Student: The target is a predicted transcriptional regulator of the PadR-like family from Methanobrevibacter.

Target sequence: MAMFRRKKNVDQLSKKIMRHCSNGLTHIIILWIISKEKIHGYGIMKKLDEFFSSCNPTEYNKTNSSKIYPILRKLEKTGIIKGEWGVSNNKSVKYYSLTEEGEILLKSFKSEFAHLINSPLWLSFIEDMSDNEMHKVENDEKCN

Starting binder sequence: GIEYYQRRAQEALEDVLRALARGADIDELDRAVDDFGRALRELISAIENSDNASVADFRPLFGFYMQLFMIYLFLKSQQ

Predicted structure:
């Protein structure tokens, strides 16, 4: 009873948290995708689908143009990304890349993320709340 | 201004973290998560509606989303 109630409550809460953070997380991942190559909007959608499906295949909803193109417009309006027209398979398409300000923003995020995940407080919290260290050590030793 | 929404987001984040640390009931935690999510949506809207938005305005926003995502990963690891 307690274990079932705890698992159900955690699962419901995690789904809600992912729903709330999806737009902001999508912004960050779009910046990361664009930082790796100059890419058009459809290519970004495909990479987002690949990213989210690998992280949460049973709960993932397919990315669509109604969600991504408003984000791209906002990022372009604020000067974080820039769009340039080019040609792909004899079609005119808009390619995106980071501006200097966008590169600085992504670098700042990477630095803050690195500090967070390497924080002794966060590492201790995650270890305490995520898994049984004795379970992992016991499994490794049982491999003999 | 944008600073007002940053303060609201910080307060809402702290409410979520305190609720998690206390083992608050699911209804209290659910409301704290809703408040944080709403505060983040309002913050990004405030940045979008500002004519003078810059990189400096996005940095705290992304920090808040990273905290929320780390909480999500932690909860998923409990399953």
């Amino acid at each position: 009873m307690a274990m079932f109630r705890r698992k159900k409550n955690v699962d419901q809460l995690s789904k809600k948290i992912m729903r709330h953070c999806s737009n902001g997380l999508t912004h960050i991942i779009i910046l990361w995708i664009i930082s790796k190559e100059k890419i058009h909007g459809y290519g970004i959608m495909k990479k987002l689908d690949e990213f989210f499906s690998s992280c949460n295949p049973t709960e993932y909803n397919k990315t669509n143009s109604s969600k991504i193109y408003p984000i791209l417009r906002k990022l372009e309006k604020t000067g974080i990304i820039k769009g340039e027209w080019g040609v792909s398979n004899n079609k005119s398409v808009k390619y995106y890349s980071l501006t200097e300000e966008g590169e600085i923003l992504l670098k700042s995020f990477k630095s803050e993320f690195a500090h967070l995940i390497n924080s002794p407080l966060w590492l201790s919290f995650i270890e305490d709340m995520s898994d049984n260290e004795m379970h992992k050590v016991e499994n490794d030793e049982k491999c003999n | 201004g944008i600073e007002y929404y940053q303060r609201r987001a910080q307060e809402a984040l702290e409410d979520v973290l305190r609720a998690l640390a206390r083992g608050a009931d699911i209804d209290e935690l659910d409301r704290a998560v809703d408040d944080f999510g709403r505060a983040l949506r309002e913050l990004i809207s405030a940045i979008e509606n500002s004519d003078n938005a810059s990189v400096a305005d996005f940095r705290p926003l992304f920090g808040f989303y990273m905290q929320l995502f780390m909480i999500y990963l932690f909860l998923k690891s409990q399953q």

Tutor: All structures here, and the effect of every swap, are inferred from computational predictions rather than measured.

Student: The first variant combines D34S, E48R and F74Q. Binder D34 forms a salt bridge with target K16, while E48 and F74 rest against target K74 and F125, respectively. What happens?

Tutor: It ranks lower than the starting design, which stays. The variant cannot be placed reliably on the target, so its contacts are unknown, and no single swap can be blamed.

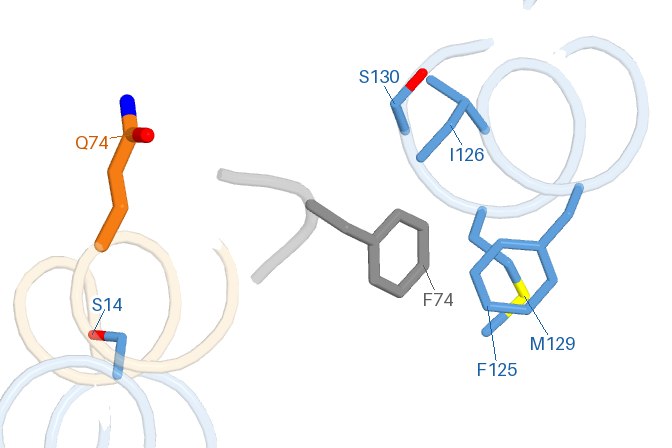
F74Q, with the variant overlaid on the earlier pose, showing the old side chain in gray, the new in orange, and target F125, I126 and M129 in blue. Only one of the repeated predictions is pictured each time, with dashes for its possible hydrogen bonds; the description keeps to bonds found in a majority of the models.

Student: What about F58L? Binder F58, on helix 3, sits against target T78, I80 and L105.

Tutor: That swap is predicted to be harmful, so F58 stays. Again there is no trustworthy pose, though leucine may be too small for this largely nonpolar patch.

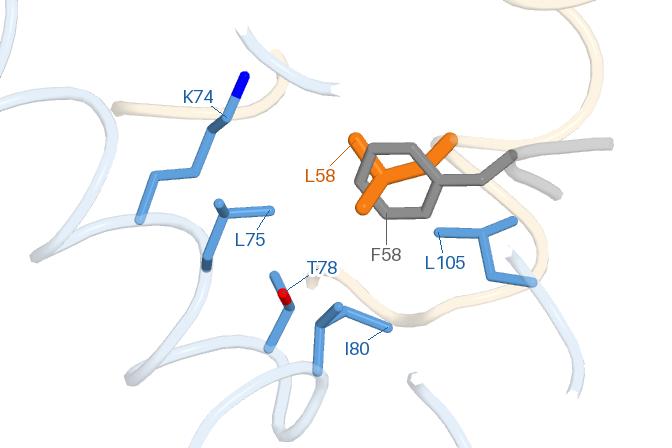
F58L beside target T78, I80 and L105.

Student: Farther along helix 3, binder L75 touches target L13. How does L75V fare?

Tutor: It ranks higher and becomes the best design so far. V75 keeps target L13 and adds S14 and I17, while binder V33 loses target K16. The shorter, branched side chain may fit more snugly against this target helix.

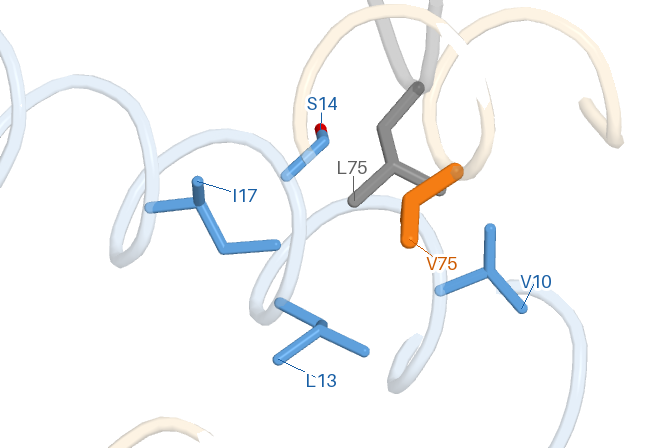
L75V with target V10, L13, S14 and I17.

Student: On that design, consider V55I, F58M and Y65R. Binder V55 touches target I80, E101 and L105; F58 meets target L75, T78, I80 and L105; and Y65 lies against target C21 and G24.

Tutor: This is a far poorer predicted binder, and none of the swaps is kept. Its placement is uncertain. Removing two aromatic rings and introducing a charge could disrupt the packing, but these effects cannot be separated.

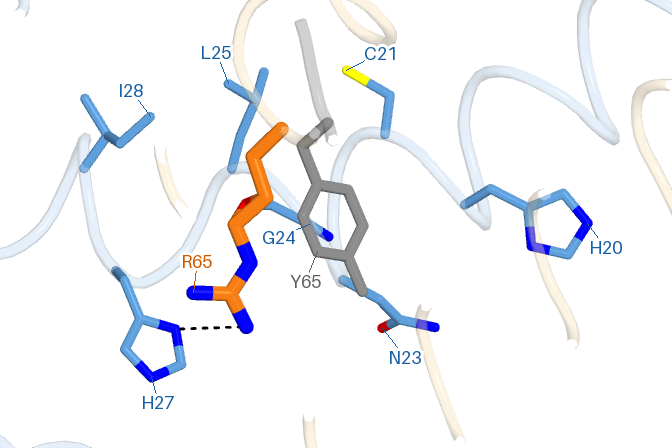
Y65R near target H20, C21, G24 and L25.

Student: How about L29F, F62Y and S77L? Binder L29 touches target L13, F62 contacts target H27, I28, L31 and L105, and S77 only grazes target F125 and M129.

Tutor: Together they are predicted to be helpful, and all carry forward. F29 still meets target L13, Y62 keeps the old ring's partners and adds target F109, and L77 makes no consistent contact. Binder D34 also gains a hydrogen bond to target H20. The larger side chains at 29 and 62 may fill space better, but no swap earns the credit alone.

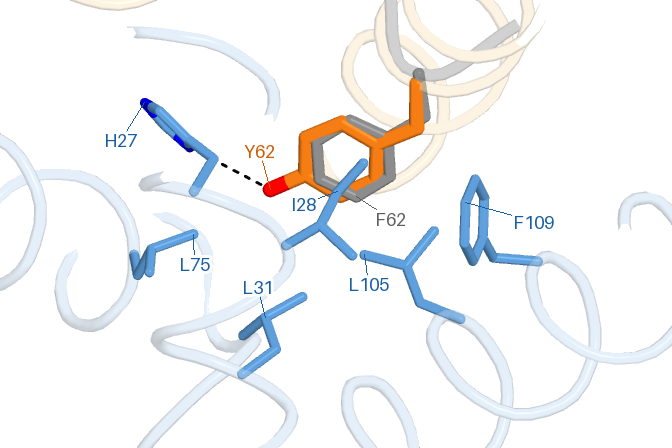
F62Y among target H27, I28, L31, L105 and F109.

Student: Binder M66, in the middle of helix 3, contacts target F109, E112, F113 and L116. What does M66L do?

Tutor: It gives a better predicted binder, now the best design so far. L66 has the same partners, and binder V75 picks up target F4. Leucine is less flexible than methionine and may suit this mostly hydrophobic surface, though the unchanged partners leave the reason open.

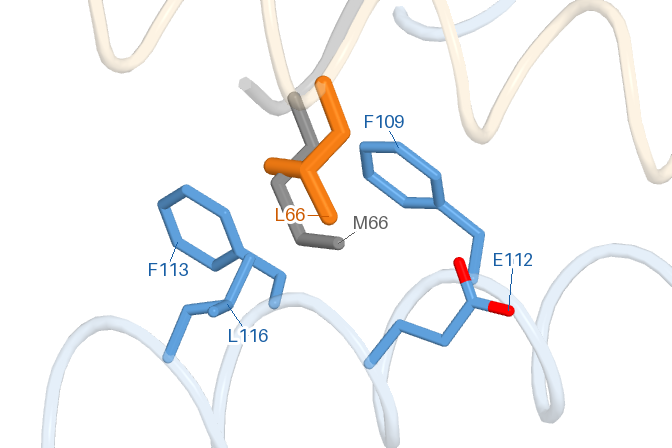
M66L against target F109, E112, F113 and L116.

Student: Binder K76 only brushes target S14. What comes of K76I?

Tutor: The ranking hardly moves, so K76 stays. Isoleucine makes the same faint contact, suggesting that the charge here matters little.

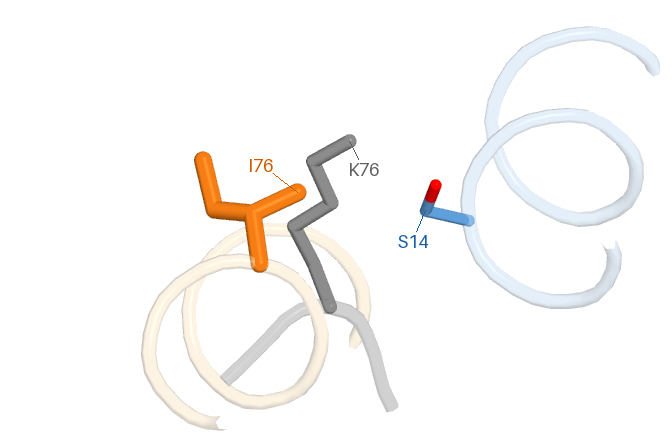
K76I beside target S14.

Student: And Y62N? Binder Y62 now hydrogen-bonds to target H27 and nestles among H27, I28, L31, L105 and F109.

Tutor: That variant ranks far lower and is dropped. N62 retains only target F109, and binder L66 loses target L116. A small polar amide probably cannot fill the pocket that either phenylalanine or tyrosine occupies.

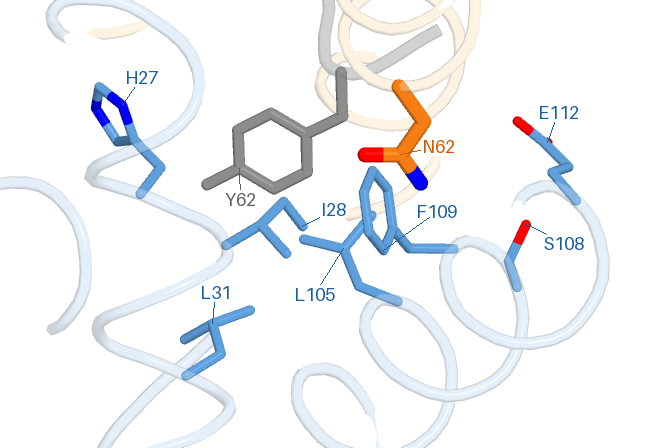
Y62N with target H27, I28, L31, L105 and F109.

Student: On helix 2, binder E48 now hydrogen-bonds to target H27. What happens with E48D?

Tutor: It is a poorer predicted binder, so E48 remains. D48 makes a backbone hydrogen bond with target K74 instead, and binder I44 also loses target H27. The charge is unchanged, so the shorter reach is the likely problem.

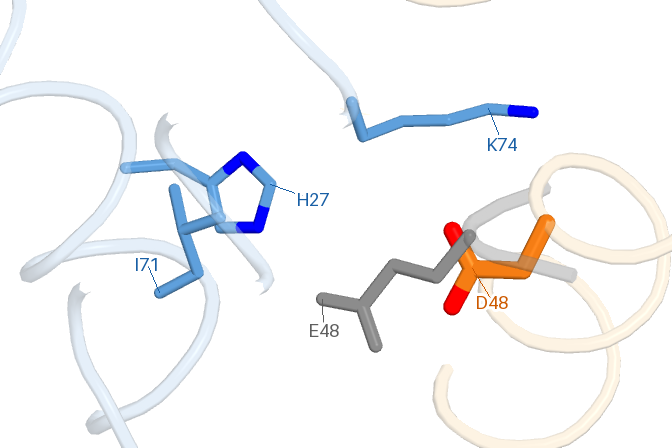
E48D near target H27, I71 and K74.

Student: Binder F74 leans on target F125. How does F74W compare?

Tutor: The swap is predicted to be harmless but brings no gain, and it is not kept. W74 reaches target M3 and F4 as well as F125, while binder V75 loses target F4. This spot seems to accept either aromatic side chain.

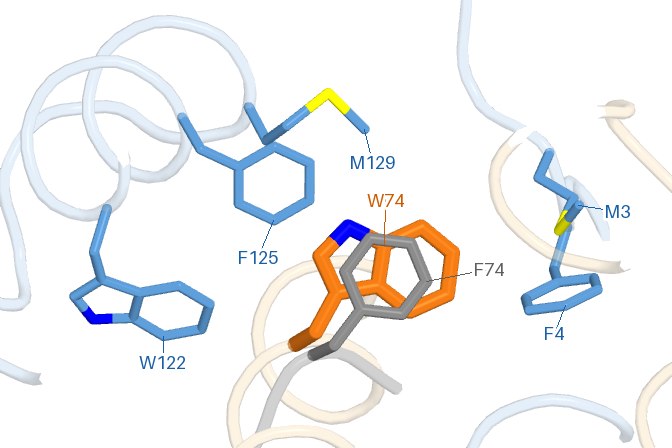
F74W with target M3, F4 and F125.

Student: What of D30Y? Binder D30, on helix 2, touches target L13 and forms a salt bridge with target K16.

Tutor: It ranks lower, and D30 stays. Tyrosine touches both target residues but cannot form the salt bridge, and binder D34 loses its own bridge to K16 too. That lysine probably favors a negative partner nearby.

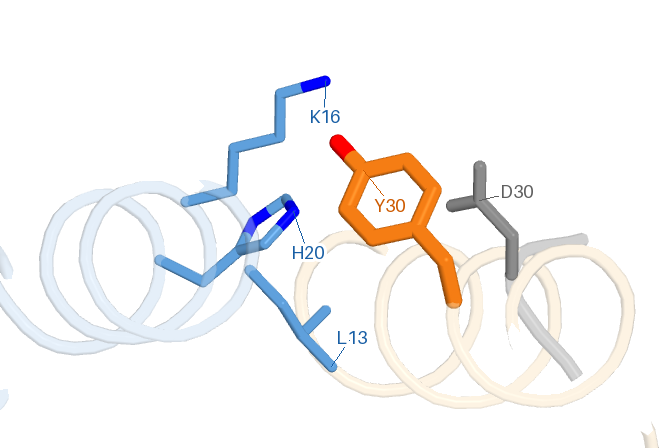
D30Y beside target L13, K16 and H20.

Student: In the best design so far, binder L77 rests against target I126. What does L77R change?

Tutor: The variant ranks about level, so L77 remains. R77 contacts target M129 instead, and binder Q79 gains target D11. This position near the helix end appears tolerant of quite different chemistry.

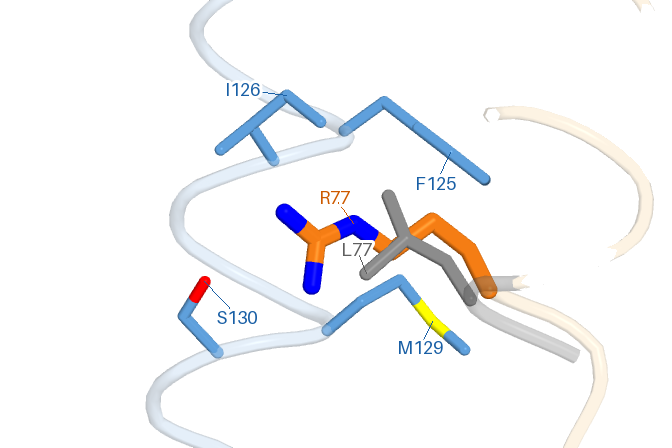
L77R near target F125, I126 and M129.

Student: Back at binder E48, with its hydrogen bond to target H27, how does E48R do alone?

Tutor: It is predicted to be very harmful and is discarded. R48 loses target H27 and only skims target K74. Beyond the lost bond, a positive charge beside that lysine may cause repulsion.

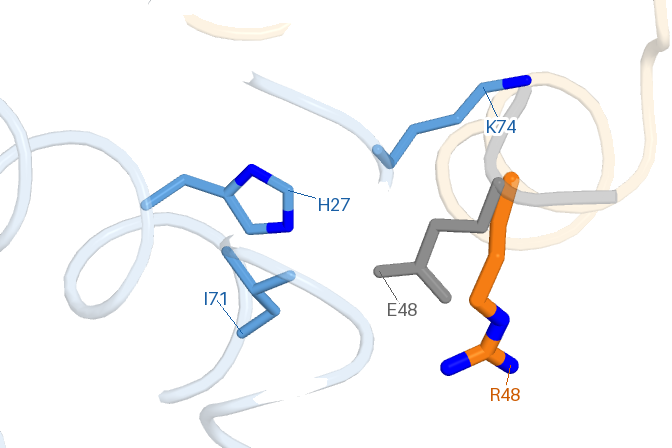
E48R with target H27, I71 and K74.

Student: Binder D34 has a salt bridge to target K16 and a hydrogen bond to target H20. What about D34N?

Tutor: The result is a poorer predicted binder, so D34 is retained. N34 makes only glancing contact with either residue, and binder D51 loses a salt bridge to target K77. Since asparagine is similar in size, the carboxylate probably matters here.

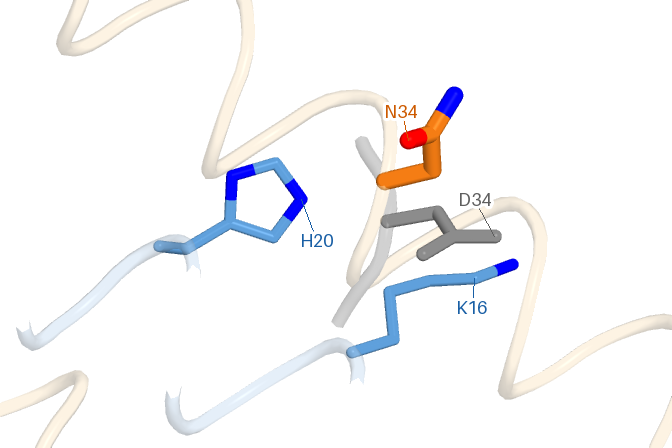
D34N beside target K16 and H20.

Student: Suppose binder E48, the hydrogen-bond partner of target H27, becomes aromatic through E48F.

Tutor: It ranks about the same, and E48 stays. F48 lies against target H27, I71 and K74, while binder I44 loses H27. Packing may compensate for the hydrogen bond. Glutamate and phenylalanine both reach target H27, whereas aspartate and arginine do not, which could explain the pattern at this position.

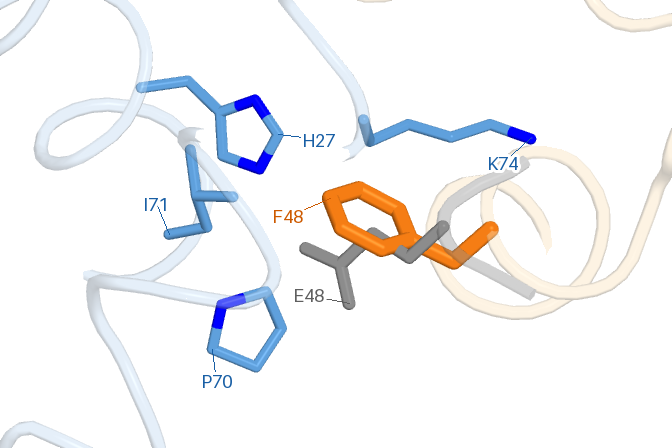
E48F among target H27, P70, I71 and K74.

Student: What does F58L do in the present design, where binder F58 contacts target L75, T78, I80 and L105?

Tutor: Here it ranks far lower, so F58 is kept again. L58 holds on to target I80 and L105 but loses target L75 and T78. The full ring seems necessary to span this patch.

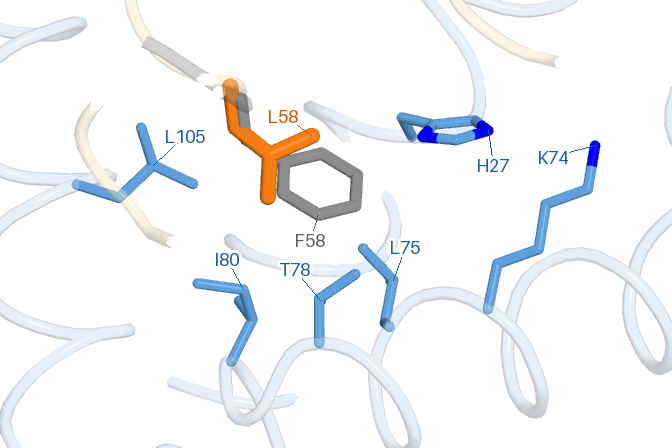
F58L with target L75, T78, I80 and L105.

Student: Binder R41, on helix 2, has only marginal contact with target H20. How does the charge reversal R41E fare?

Tutor: It is predicted to be helpful and gives the new best design so far. E41 hydrogen-bonds to target H20, plausibly because a carboxylate suits histidine better than arginine does. Binder D34 loses its salt bridge to target K16, so that particular bridge appears dispensable here.

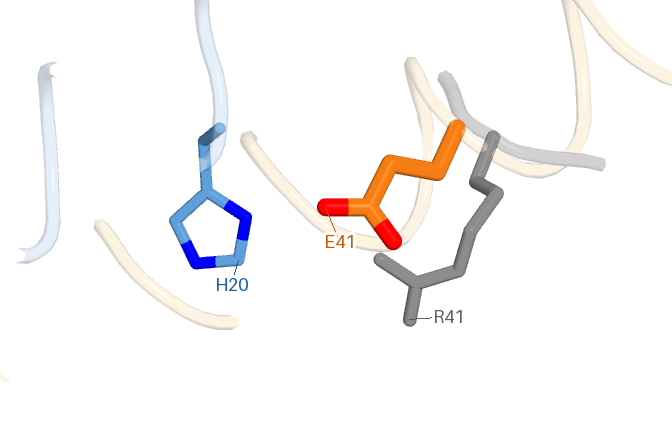
R41E beside target H20.

Student: Binder Q79, at the chain's tip, touches target V10 and hydrogen-bonds to target D11. What happens with Q79S?

Tutor: The predicted effect is neutral, and Q79 stays. S79 keeps target V10 but loses the hydrogen bond, which suggests that this bond contributes little.

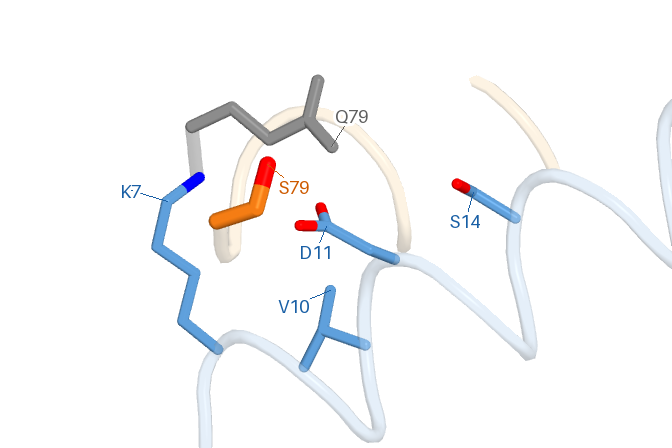
Q79S near target K7, V10, D11 and S14.

Student: Which design is best overall?

Tutor: The one carrying L29F, R41E, F62Y, M66L, L75V and S77L. It ranks far higher than the start, and its interface is predicted with confidence.

Final sequence: GIEYYQRRAQEALEDVLRALARGADIDEFDRAVDDFGRALEELISAIENSDNASVADFRPLYGFYLQLFMIYLFVKLQQ

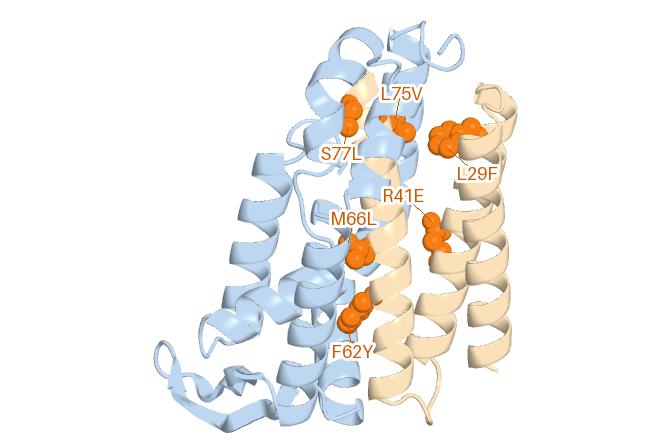
The final complex, with the target in pale blue, the binder in pale orange and side chains that differ from the start as orange spheres.

Student: So what does this target want from a binder?

Tutor: The predictions favor a closely fitted hydrophobic face on binder helix 3. It needs aromatic rings at 58, against target L75, T78, I80 and L105, and at 62, among target H27, I28, L31, L105 and F109. Leucine is preferred over methionine at 66, and valine over leucine at 75. Binder Y65, L68, F69, M70 and Y72 extend that face, though none is tested alone.

On binder helix 2, the predictions favor acidic side chains: D30 facing target K16, and D34 and E41 facing target H20. Binder position 48 does best with something that reaches target H27, either glutamate or phenylalanine. Binder positions 76, 77 and 79 look tolerant, and 74 accepts a larger ring.

The changes to avoid in the binder are shrinking the side chains at 58 or 62, removing the charge at 30 or 34, and placing aspartate or especially arginine at 48.